# Fitting a minibinder to a bacterial methyltransferase

The surface this binder covers on bacterial demethylmenaquinone methyltransferase has three parts: a helical stretch near the N-terminus, a cluster of aromatic side chains, and a patch built around histidine, proline and isoleucine. The binder has 71 residues in three helices, and its second helix makes most of the contact.

Target sequence: MKQPFDTLANEYDSWYESPRGGNIFEAELKCLRRLCPDCRGRWLEVGVGTGRFASRMGIGEGLDPSPAMLALAAARGIKTYTGSAEELPFEADSFDGILIAFTLCFIAGSQKALAEAARVLKPGGRLLVGLVPAESPWGKHYQQKKENGHPIYSRADFLTVEKTVEMAEKGGFSLQKSASALFCPPRQAELAADDVRPGISKQAGFAAIMFVKPA

Starting binder: METERERLERADRVARELVRLISENAEGFSPLMMKGVFLLALEAVLLAYRGEDEKLRETIELFERAMREGD

Predicted starting complex, target first:
Amino acid sequence: MKQPFDTLANEYDSWYESPRGGNIFEAELKCLRRLCPDCRGRWLEVGVGTGRFASRMGIGEGLDPSPAMLALAAARGIKTYTGSAEELPFEADSFDGILIAFTLCFIAGSQKALAEAARVLKPGGRLLVGLVPAESPWGKHYQQKKENGHPIYSRADFLTVEKTVEMAEKGGFSLQKSASALFCPPRQAELAADDVRPGISKQAGFAAIMFVKPA
Amino acid sequence: METERERLERADRVARELVRLISENAEGFSPLMMKGVFLLALEAVLLAYRGEDEKLRETIELFERAMREGD
């Protein structure tokens, strides 16, 4: 059973080395690292995949439902856990920080996932979220594709920054800081991975938002 | 009675075809698009392993449309 999934996981992971996909990834990574340059303490990435974000951010633990993904994350030195975002296999108050990159738009229980993140974070712990804002040119492009029946984007639930903040606040979090990247059009033209700005912008194709759990 | 080897060989053939399609079409896809593509590919490989032929055909057609339409 494992070998065919390993074949797919390797191809997914190798895409991060491509010139264009890699440039998008580097811009998103730079944006996240602006808010979390050294993610101190015990951090978990929820939806870790093959561990590209976690590894580059110094995040030592990752959870994903796919054992094949986790095998590659483990090869990067990440301690792995099989599980879902909606039911984290950890005790309350375990982590200093959690990263969720893109996972929220692909899960049905995003509010439940945020409640689980709040549960397993220590008081004062941080939640870092990376998303494509629905109101941005990138988000509007993807939303239009979804409305036209696109096979991939029809399976996603795109969120505005405002809705994401509202959901996190309902989960007990407070907004601490934010950053934006990917100000280029959503076309597949050449990208420069160097334009990260503080704060939220309606023109940005990627937003990083840091939340804090009250003390 | 289908053997475990036969199930794995069928799943492997599907996985290799999906990998080929990704390698030919996905260079400019965003990480968001790629996560969705990979989730759909994982579903297809599992369906192939289980021998769920109608669901597999439907999933492959969705995958092929995603590759044609792009990001």
């Amino acid at each position: 059973m494992k070998q065919p999934f390993d074949t797919l996981a390797n191809e997914y992971d190798s895409w991060y080395e491509s010139p264009r996909g890699g440039n998008i990834f580097e811009a998103e990574l730079k944006c996240l690292r602006r808010l979390c340059p050294d993610c101190r303490g015990r951090w978990l990435e929820v939806g870790v995949g093959t561990g590209r974000f976690a590894s580059r951010m110094g995040i030592g633990e990752g959870l994903d439902p796919s054992p094949a993904m986790l095998a590659l994350a483990a090869a990067r030195g990440i301690k792995t856990y099989t599980g879902s975002a909606e039911e984290l296999p950890f005790e309350a108050d375990s982590f200093d920080g959690i990263l969720i990159a893109f996972t929220l738009c692909f899960i049905a229980g995003s509010q439940k996932a945020l409640a689980e993140a709040a549960r397993v974070l220590k008081p004062g712990g941080r939640l870092l979220v990376g998303l494509v804002p629905a109101e941005s040119p990138w988000g509007k492009h993807y939303q239009q594709k979804k409305e036209n029946g696109h096979p991939i984007y029809s399976r996603a639930d795109f969120l505005t920054v405002e809705k994401t903040v509202e959901m996190a606040e309902k989960g007990g979090f407070s907004l601490q800081k934010s950053a934006s990247a990917l100000f280029c059009p959503p076309r597949q033209a050449e990208l420069a991975a160097d334009d990260v700005r503080p704060g939220i912008s309606k023109q940005a194709g990627f937003a990083a938002i840091m939340f804090v759990k009250p003390a | 009675m289908e053997t475990e080897r036969e199930r794995l060989e069928r799943a492997d053939r599907v996985a290799r075809e999906l990998v080929r399609l990704i390698s030919e079409n996905a260079e400019g896809f965003s990480p968001l698009m790629m996560k969705g593509v990979f989730l759909l590919a994982l579903e297809a490989v599992l369906l192939a392993y289980r021998g769920e032929d109608e669901k597999l055909r439907e999933t492959i057609e969705l995958f092929e449309r995603a590759m044609r339409e792009g990001d």

All structures and outcomes here are computed, and none has been checked by experiment.

## Step 1: R65I+D71I

Problem: Binder Arg65, in helix 3, touches target Pro151 and hydrogen-bonds to the Gly149 backbone. The binder's terminal Asp71 bonds to target Tyr153. Can isoleucines replace both?

Solution: The predicted effect is strongly negative, and the starting design remains the running best. The variant cannot be placed reliably, so its contacts are unknown. Losing polar side chains may matter, but neither edit is isolated.

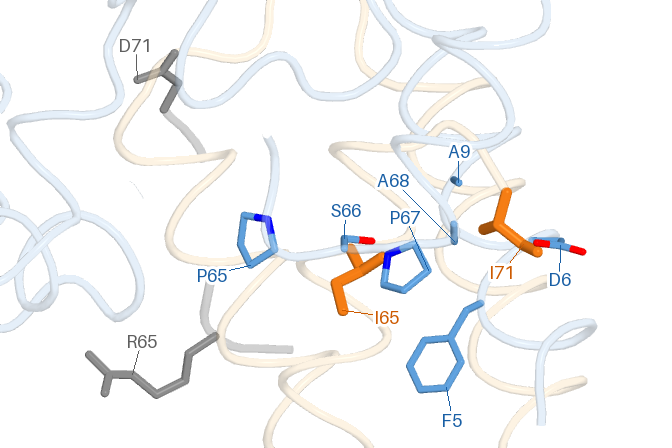
R65I+D71I overlaid on the earlier pose, with old side chains gray, new ones orange, and target residues including Phe5 and Ser66 blue. Dashes in these pictures mark polar contacts in a single prediction; the text counts only contacts that most of the models share.

## Step 2: L40I+L42E

Problem: In binder helix 2, Leu40 rests against target Ile152, and Leu42 against target Phe5. What do isoleucine and glutamate do here?

Solution: Predicted affinity is higher, making this the running best. Ile40 also reaches target Pro151 and Arg155, while Glu42 keeps its contact and hydrogen-bonds to target Ser66. Either addition could explain the gain.

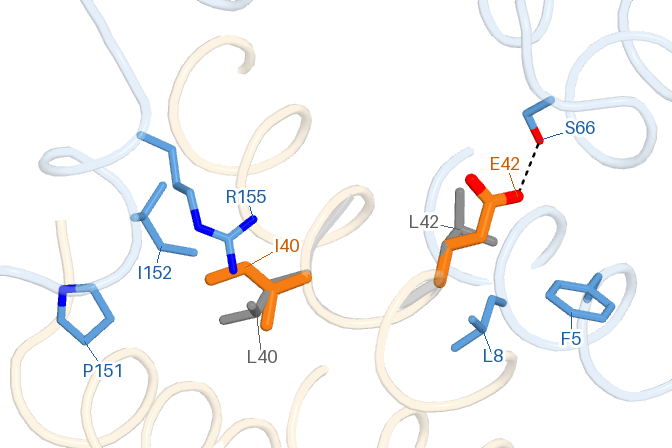
L40I+L42E with target Phe5, Ser66, Pro151, Ile152 and Arg155.

## Step 3: E27D+L62A

Problem: Binder loop residue Glu27 grazes target Pro19, and Leu62 in helix 3 meets target Pro151. What if both are shortened?

Solution: The variant is expected to be a stronger binder, and both edits carry forward. Asp27 brushes target Arg20, Ala62 still meets Pro151, and binder Phe38 gains target Ser66. Other contacts disappear, leaving no clear explanation.

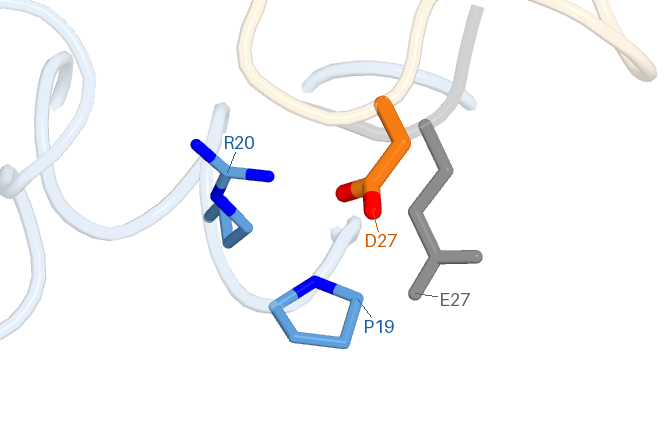
E27D beside target Pro19 and Arg20.

## Step 4: G28D+K35L+I40L

Problem: Binder loop residue Gly28 skims target Arg20, Gly21 and Ile24. In helix 2, Lys35 touches target Phe102 and Phe106 and bonds to the Gly47 backbone, while Ile40 meets target Ile152 and Arg155. What follows from changing all three?

Solution: The edits are predicted to stabilize the complex and join the running best. Asp28 makes a salt bridge with target Arg187 and a backbone hydrogen bond with Arg20. Leu35 lies against target Tyr12 and Phe106, and the restored Leu40 keeps Ile152. Pairing one charge and removing another from aromatic surroundings may both help.

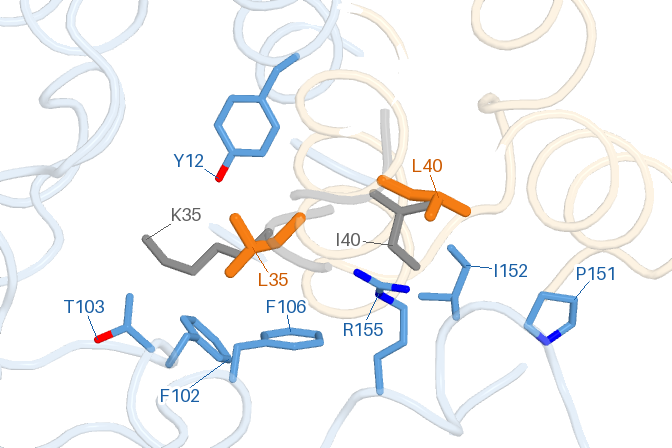
K35L+I40L with target Tyr12, Phe102, Phe106 and Ile152.

## Step 5: L32A+A66V

Problem: Binder Leu32, early in helix 2, sits among target Phe102, Val132, Tyr142 and Phe158. Ala66 in helix 3 touches target Pro151 and Ile152. What if one shrinks and the other grows?

Solution: Predicted affinity is about the same, so the running best stands. Ala32 retains only target Phe102 and Phe158, while Val66 adds target His150. A loss and a gain may cancel.

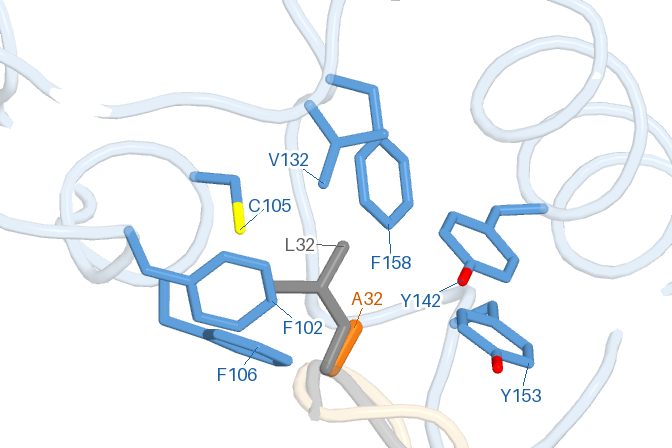
L32A among target Phe102, Val132, Tyr142 and Phe158.

## Step 6: L18K+L46A

Problem: Binder Leu18, in helix 1, scarcely reaches target Leu8, while Leu46 in helix 2 contacts target Phe5. How much do these leucines matter?

Solution: The predicted effect is neutral, and neither edit is kept. Lys18 stays marginal and Ala46 still reaches Phe5, which suggests that neither contact requires leucine.

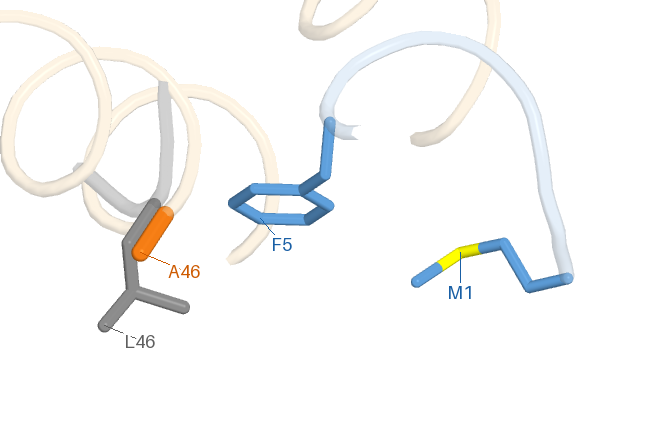
L46A near target Met1 and Phe5.

## Step 7: M34E+D71F

Problem: Binder Met34, in helix 2, lies against target Tyr12 and Trp15. Asp71 bonds to target Tyr153 and has backbone hydrogen bonds with Lys145 and Arg187. What if one position gains a charge and the other loses one?

Solution: Predicted affinity is far lower, and the pair is dropped. Glu34 adds target Tyr16 and a salt bridge with Arg52, while Phe71 keeps only the Arg187 bond. Burying a carboxylate among rings may cost more than the bridge returns, and the lost terminal bonds could also contribute.

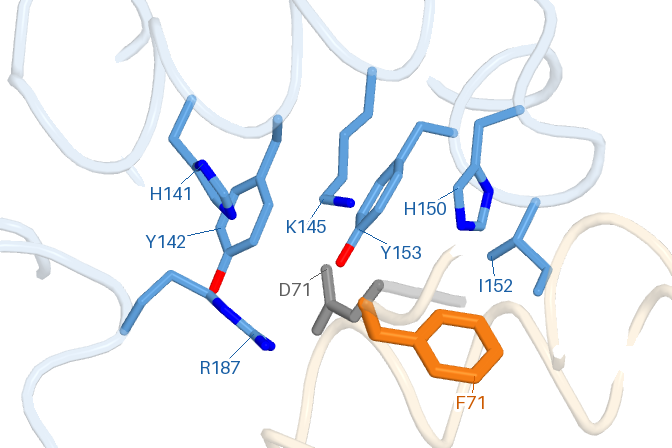
D71F with target Lys145, Tyr153 and Arg187.

## Step 8: M33T+A66L

Problem: Binder Met33, in helix 2, spans target His150, Ile152 and Tyr153, and binder Ala66 meets target Pro151 and Ile152. Can bulk move from one to the other?

Solution: This is expected to be a weaker binder and is set aside. Thr33 touches only target Tyr153, with a hydrogen bond, and Leu66 trades target Pro151 for His150. The new bond may not make up for methionine's reach.

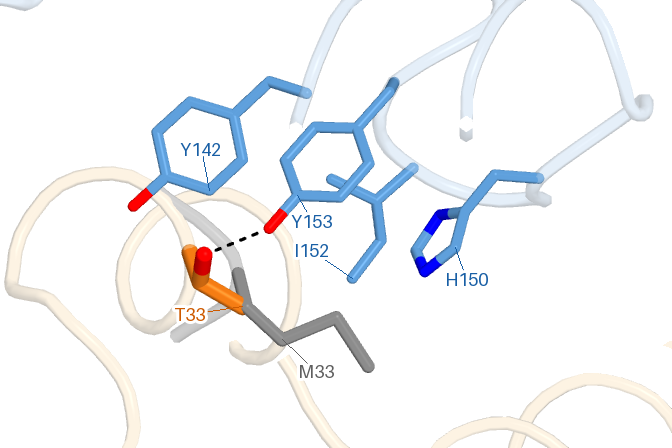
M33T with target His150, Ile152 and Tyr153.

## Step 9: F29L+M33R

Problem: Binder loop residue Phe29 has a backbone hydrogen bond with target Trp15, and Met33 covers target His150, Ile152 and Tyr153. How do leucine and arginine compare?

Solution: They are predicted to destabilize the complex greatly and are discarded. Leu29 touches target Trp15 but moves its backbone bond to Arg20. Arg33 retains only Tyr153, and binder Asp28 loses its salt bridge. As with threonine, a polar side chain probably covers this patch poorly, though the loop changes may share the blame.

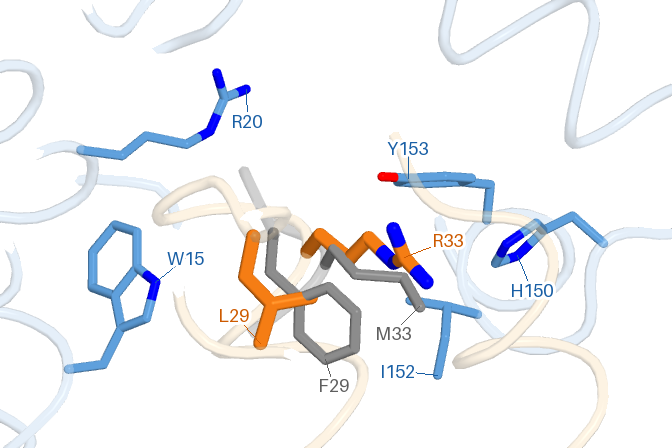
F29L+M33R with target Trp15, Arg20, His150 and Tyr153.

## Step 10: A15Y+V19Y

Problem: In binder helix 1, Ala15 touches target Pro4, and Val19 touches target Thr7, Leu8 and Glu11. What do two tyrosines bring?

Solution: A large negative effect is predicted, so the running best holds. Tyr15 adds target Thr7 and Leu8, but Tyr19 keeps only Glu11, and binder Asp28 loses both its bonds. The rings may be too bulky for these closely set helices.

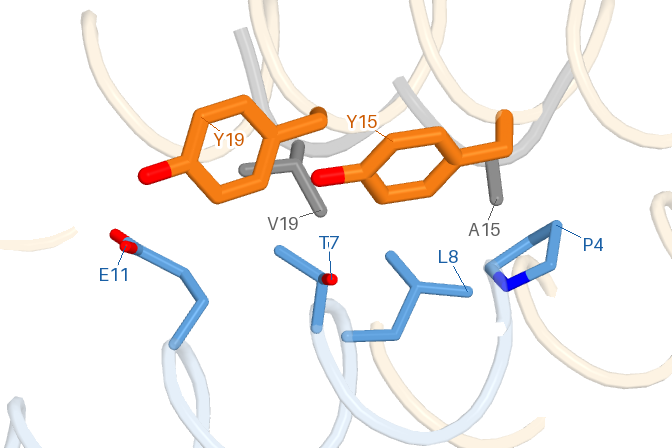
A15Y+V19Y facing target Pro4, Thr7, Leu8 and Glu11.

## Step 11: M34Y+F38Y

Problem: Binder Met34 contacts target Tyr12 and Trp15. One turn along, Phe38 nestles among target Leu8, Ala9, Tyr12 and Met69. Does tyrosine suit these sites?

Solution: The variant is expected to be a much weaker binder and is not kept. Both retain their neighbors, with Tyr34 hydrogen-bonding to target Glu11 and Tyr38 to target Ser66, while binder Asp28 loses its backbone bond. The contacts explain little, although crowding or hydroxyl burial is possible.

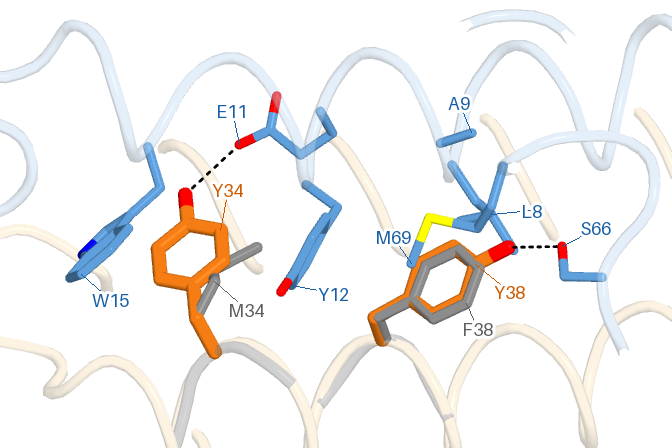
M34Y+F38Y with target Glu11, Tyr12, Trp15 and Ser66.

## Step 12: E43Q+R65E

Problem: Binder Glu43, in helix 2, forms a salt bridge with target Arg155, and Arg65 leans on target Pro151. What if one charge is removed and the other reversed?

Solution: Predicted affinity hardly moves, and the running best stays. Gln43 only brushes Arg155, while Glu65 keeps Pro151. Perhaps the bridge is exposed to water and therefore worth little.

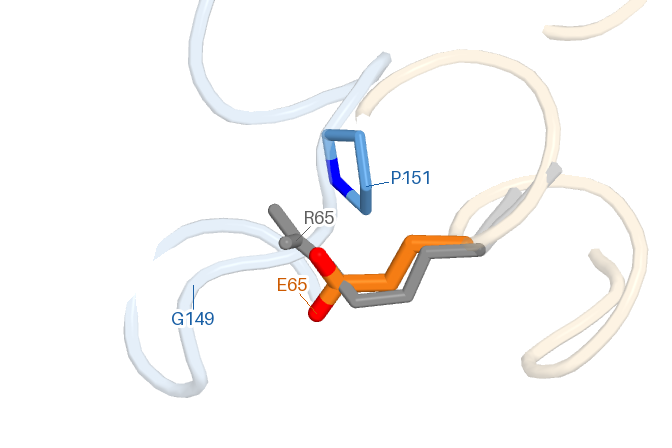
R65E beside target Gly149 and Pro151.

## Step 13: V19I+L35Q+D71F

Problem: Binder Val19 meets target Thr7, Leu8 and Glu11, Leu35 meets target Tyr12 and Phe106, and Asp71 bonds with target Lys145, Tyr153 and Arg187. How does this trio of edits fare?

Solution: Predicted affinity is much lower, and all three are dropped. Ile19 keeps its partners, but Gln35 loses Tyr12. Phe71 gains contacts including target His141 and Pro186, yet again lacks the Tyr153 bond. That loss and the polarity at position 35 are both plausible causes.

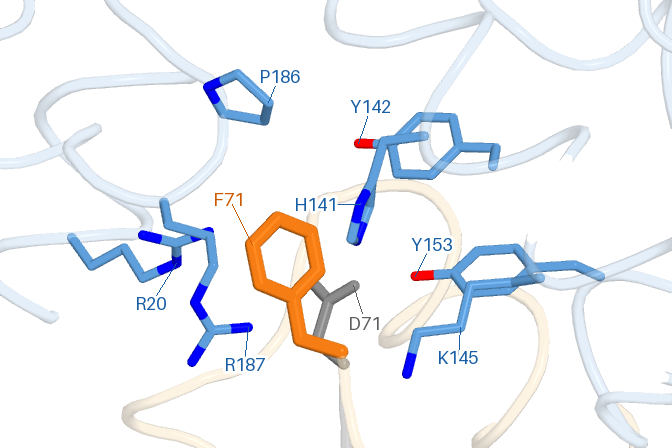
D71F with target His141, Tyr142, Tyr153 and Pro186.

## Step 14: V19Y+S30T

Problem: Binder Val19 faces target Thr7, Leu8 and Glu11. Ser30, in the binder's loop, touches target Tyr142 and hydrogen-bonds to Tyr153. What happens when both grow?

Solution: The pair is predicted to destabilize the complex severely and is left behind. Tyr19 loses target Leu8, Thr30 moves its bond to Tyr142, and binder Leu32 loses target Phe102 and Val132. Added bulk at either site may shift the fit.

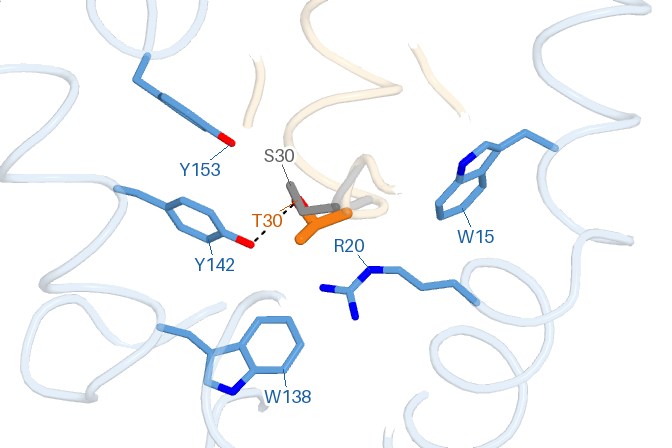
S30T near target Trp138, Tyr142 and Tyr153.

## Step 15: V45I+Y49E

Problem: Late in binder helix 2, Val45 touches target Phe5 and Leu8, and Tyr49 touches target Met1. What do isoleucine and glutamate change?

Solution: Essentially no effect is predicted, and the running best is retained. Ile45 adds target Pro4 and Glu49 adds target Phe5, while binder Ala11 loses Pro4. This edge of the interface seems tolerant.

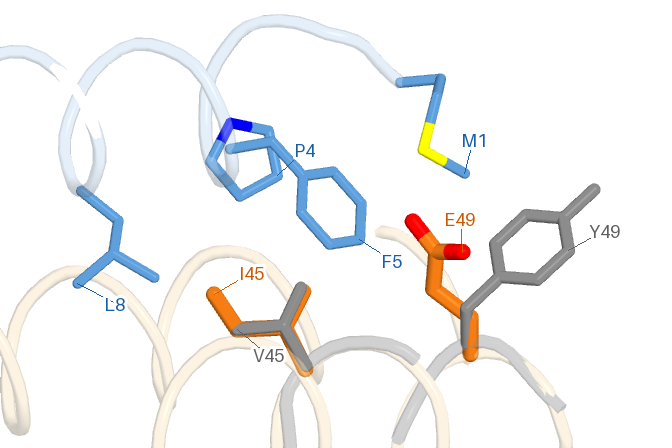
V45I+Y49E with target Met1, Pro4, Phe5 and Leu8.

## Step 16: P31F+M34E+G36A

Problem: Binder Pro31 opens helix 2 against target Trp15, Ile24 and Phe102. Met34 contacts target Tyr12 and Trp15, and Gly36 skims target Phe106 and Ile152. What comes of replacing them together?

Solution: The predicted effect is sharply negative, so none carries forward. Phe31 trades target Ile24 for Tyr16, Glu34 stays against both rings, and Ala36 contacts Ile152. Binder Asp28 and Ser30 lose their bonds to the target. A disturbed loop or a buried charge could be responsible.

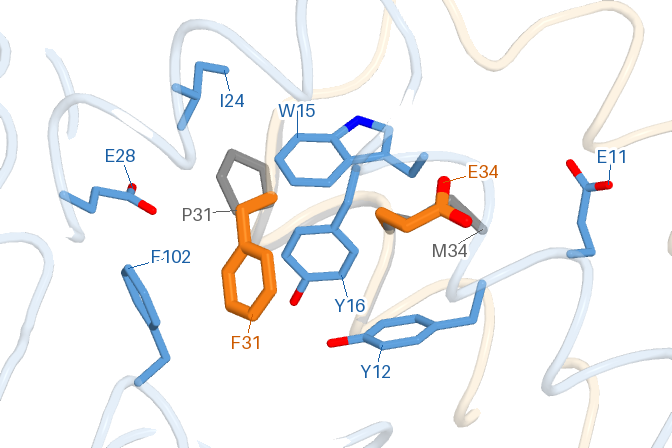
P31F+M34E with target Tyr12, Trp15, Tyr16, Ile24 and Phe102.

## What this target wants

The overall best comes from step 4 and carries E27D+G28D+K35L+L42E+L62A, with position 40 back at leucine. Its predicted affinity is far higher than the starting design's, and its interface is modelled with confidence.

Final binder: METERERLERADRVARELVRLISENADDFSPLMMLGVFLLAEEAVLLAYRGEDEKLRETIEAFERAMREGD

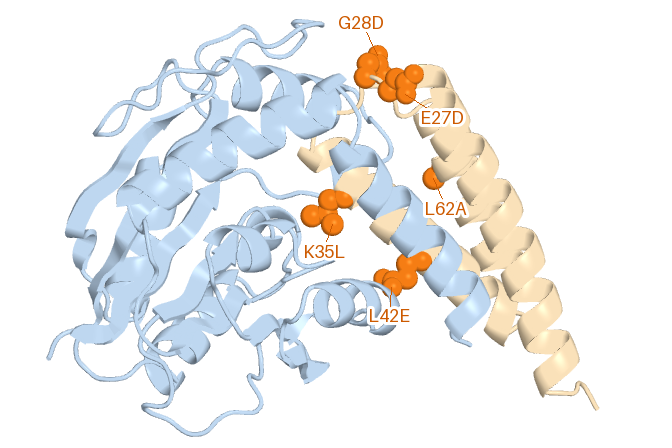
The final complex, with the target pale blue, the binder pale orange, and side chains that differ from the start as orange spheres.

Because edits always came in groups, preferences at single positions are inferences. The predictions favor a nonpolar core on binder helix 2: Pro31, Met34, Leu35 and Phe38 against the target's aromatic rings, and Met33 across target His150, Ile152 and Tyr153. In binder helix 1, they favor compact side chains at positions 15 and 19.

Around that core, they favor polar residues with specific partners: binder Asp28 with target Arg187, binder Glu42 with target Ser66, and binder Ser30 and Asp71 with target Tyr153. Binder positions 18, 43, 45, 46 and 49 appear more forgiving.

They disfavor polar or charged replacements at binder positions 33 to 35, tyrosines at 15 and 19 or at 34 and 38, and a hydrophobic residue at 71. An extra hydrogen bond or salt bridge is not expected to help when it comes at the expense of the nonpolar fit.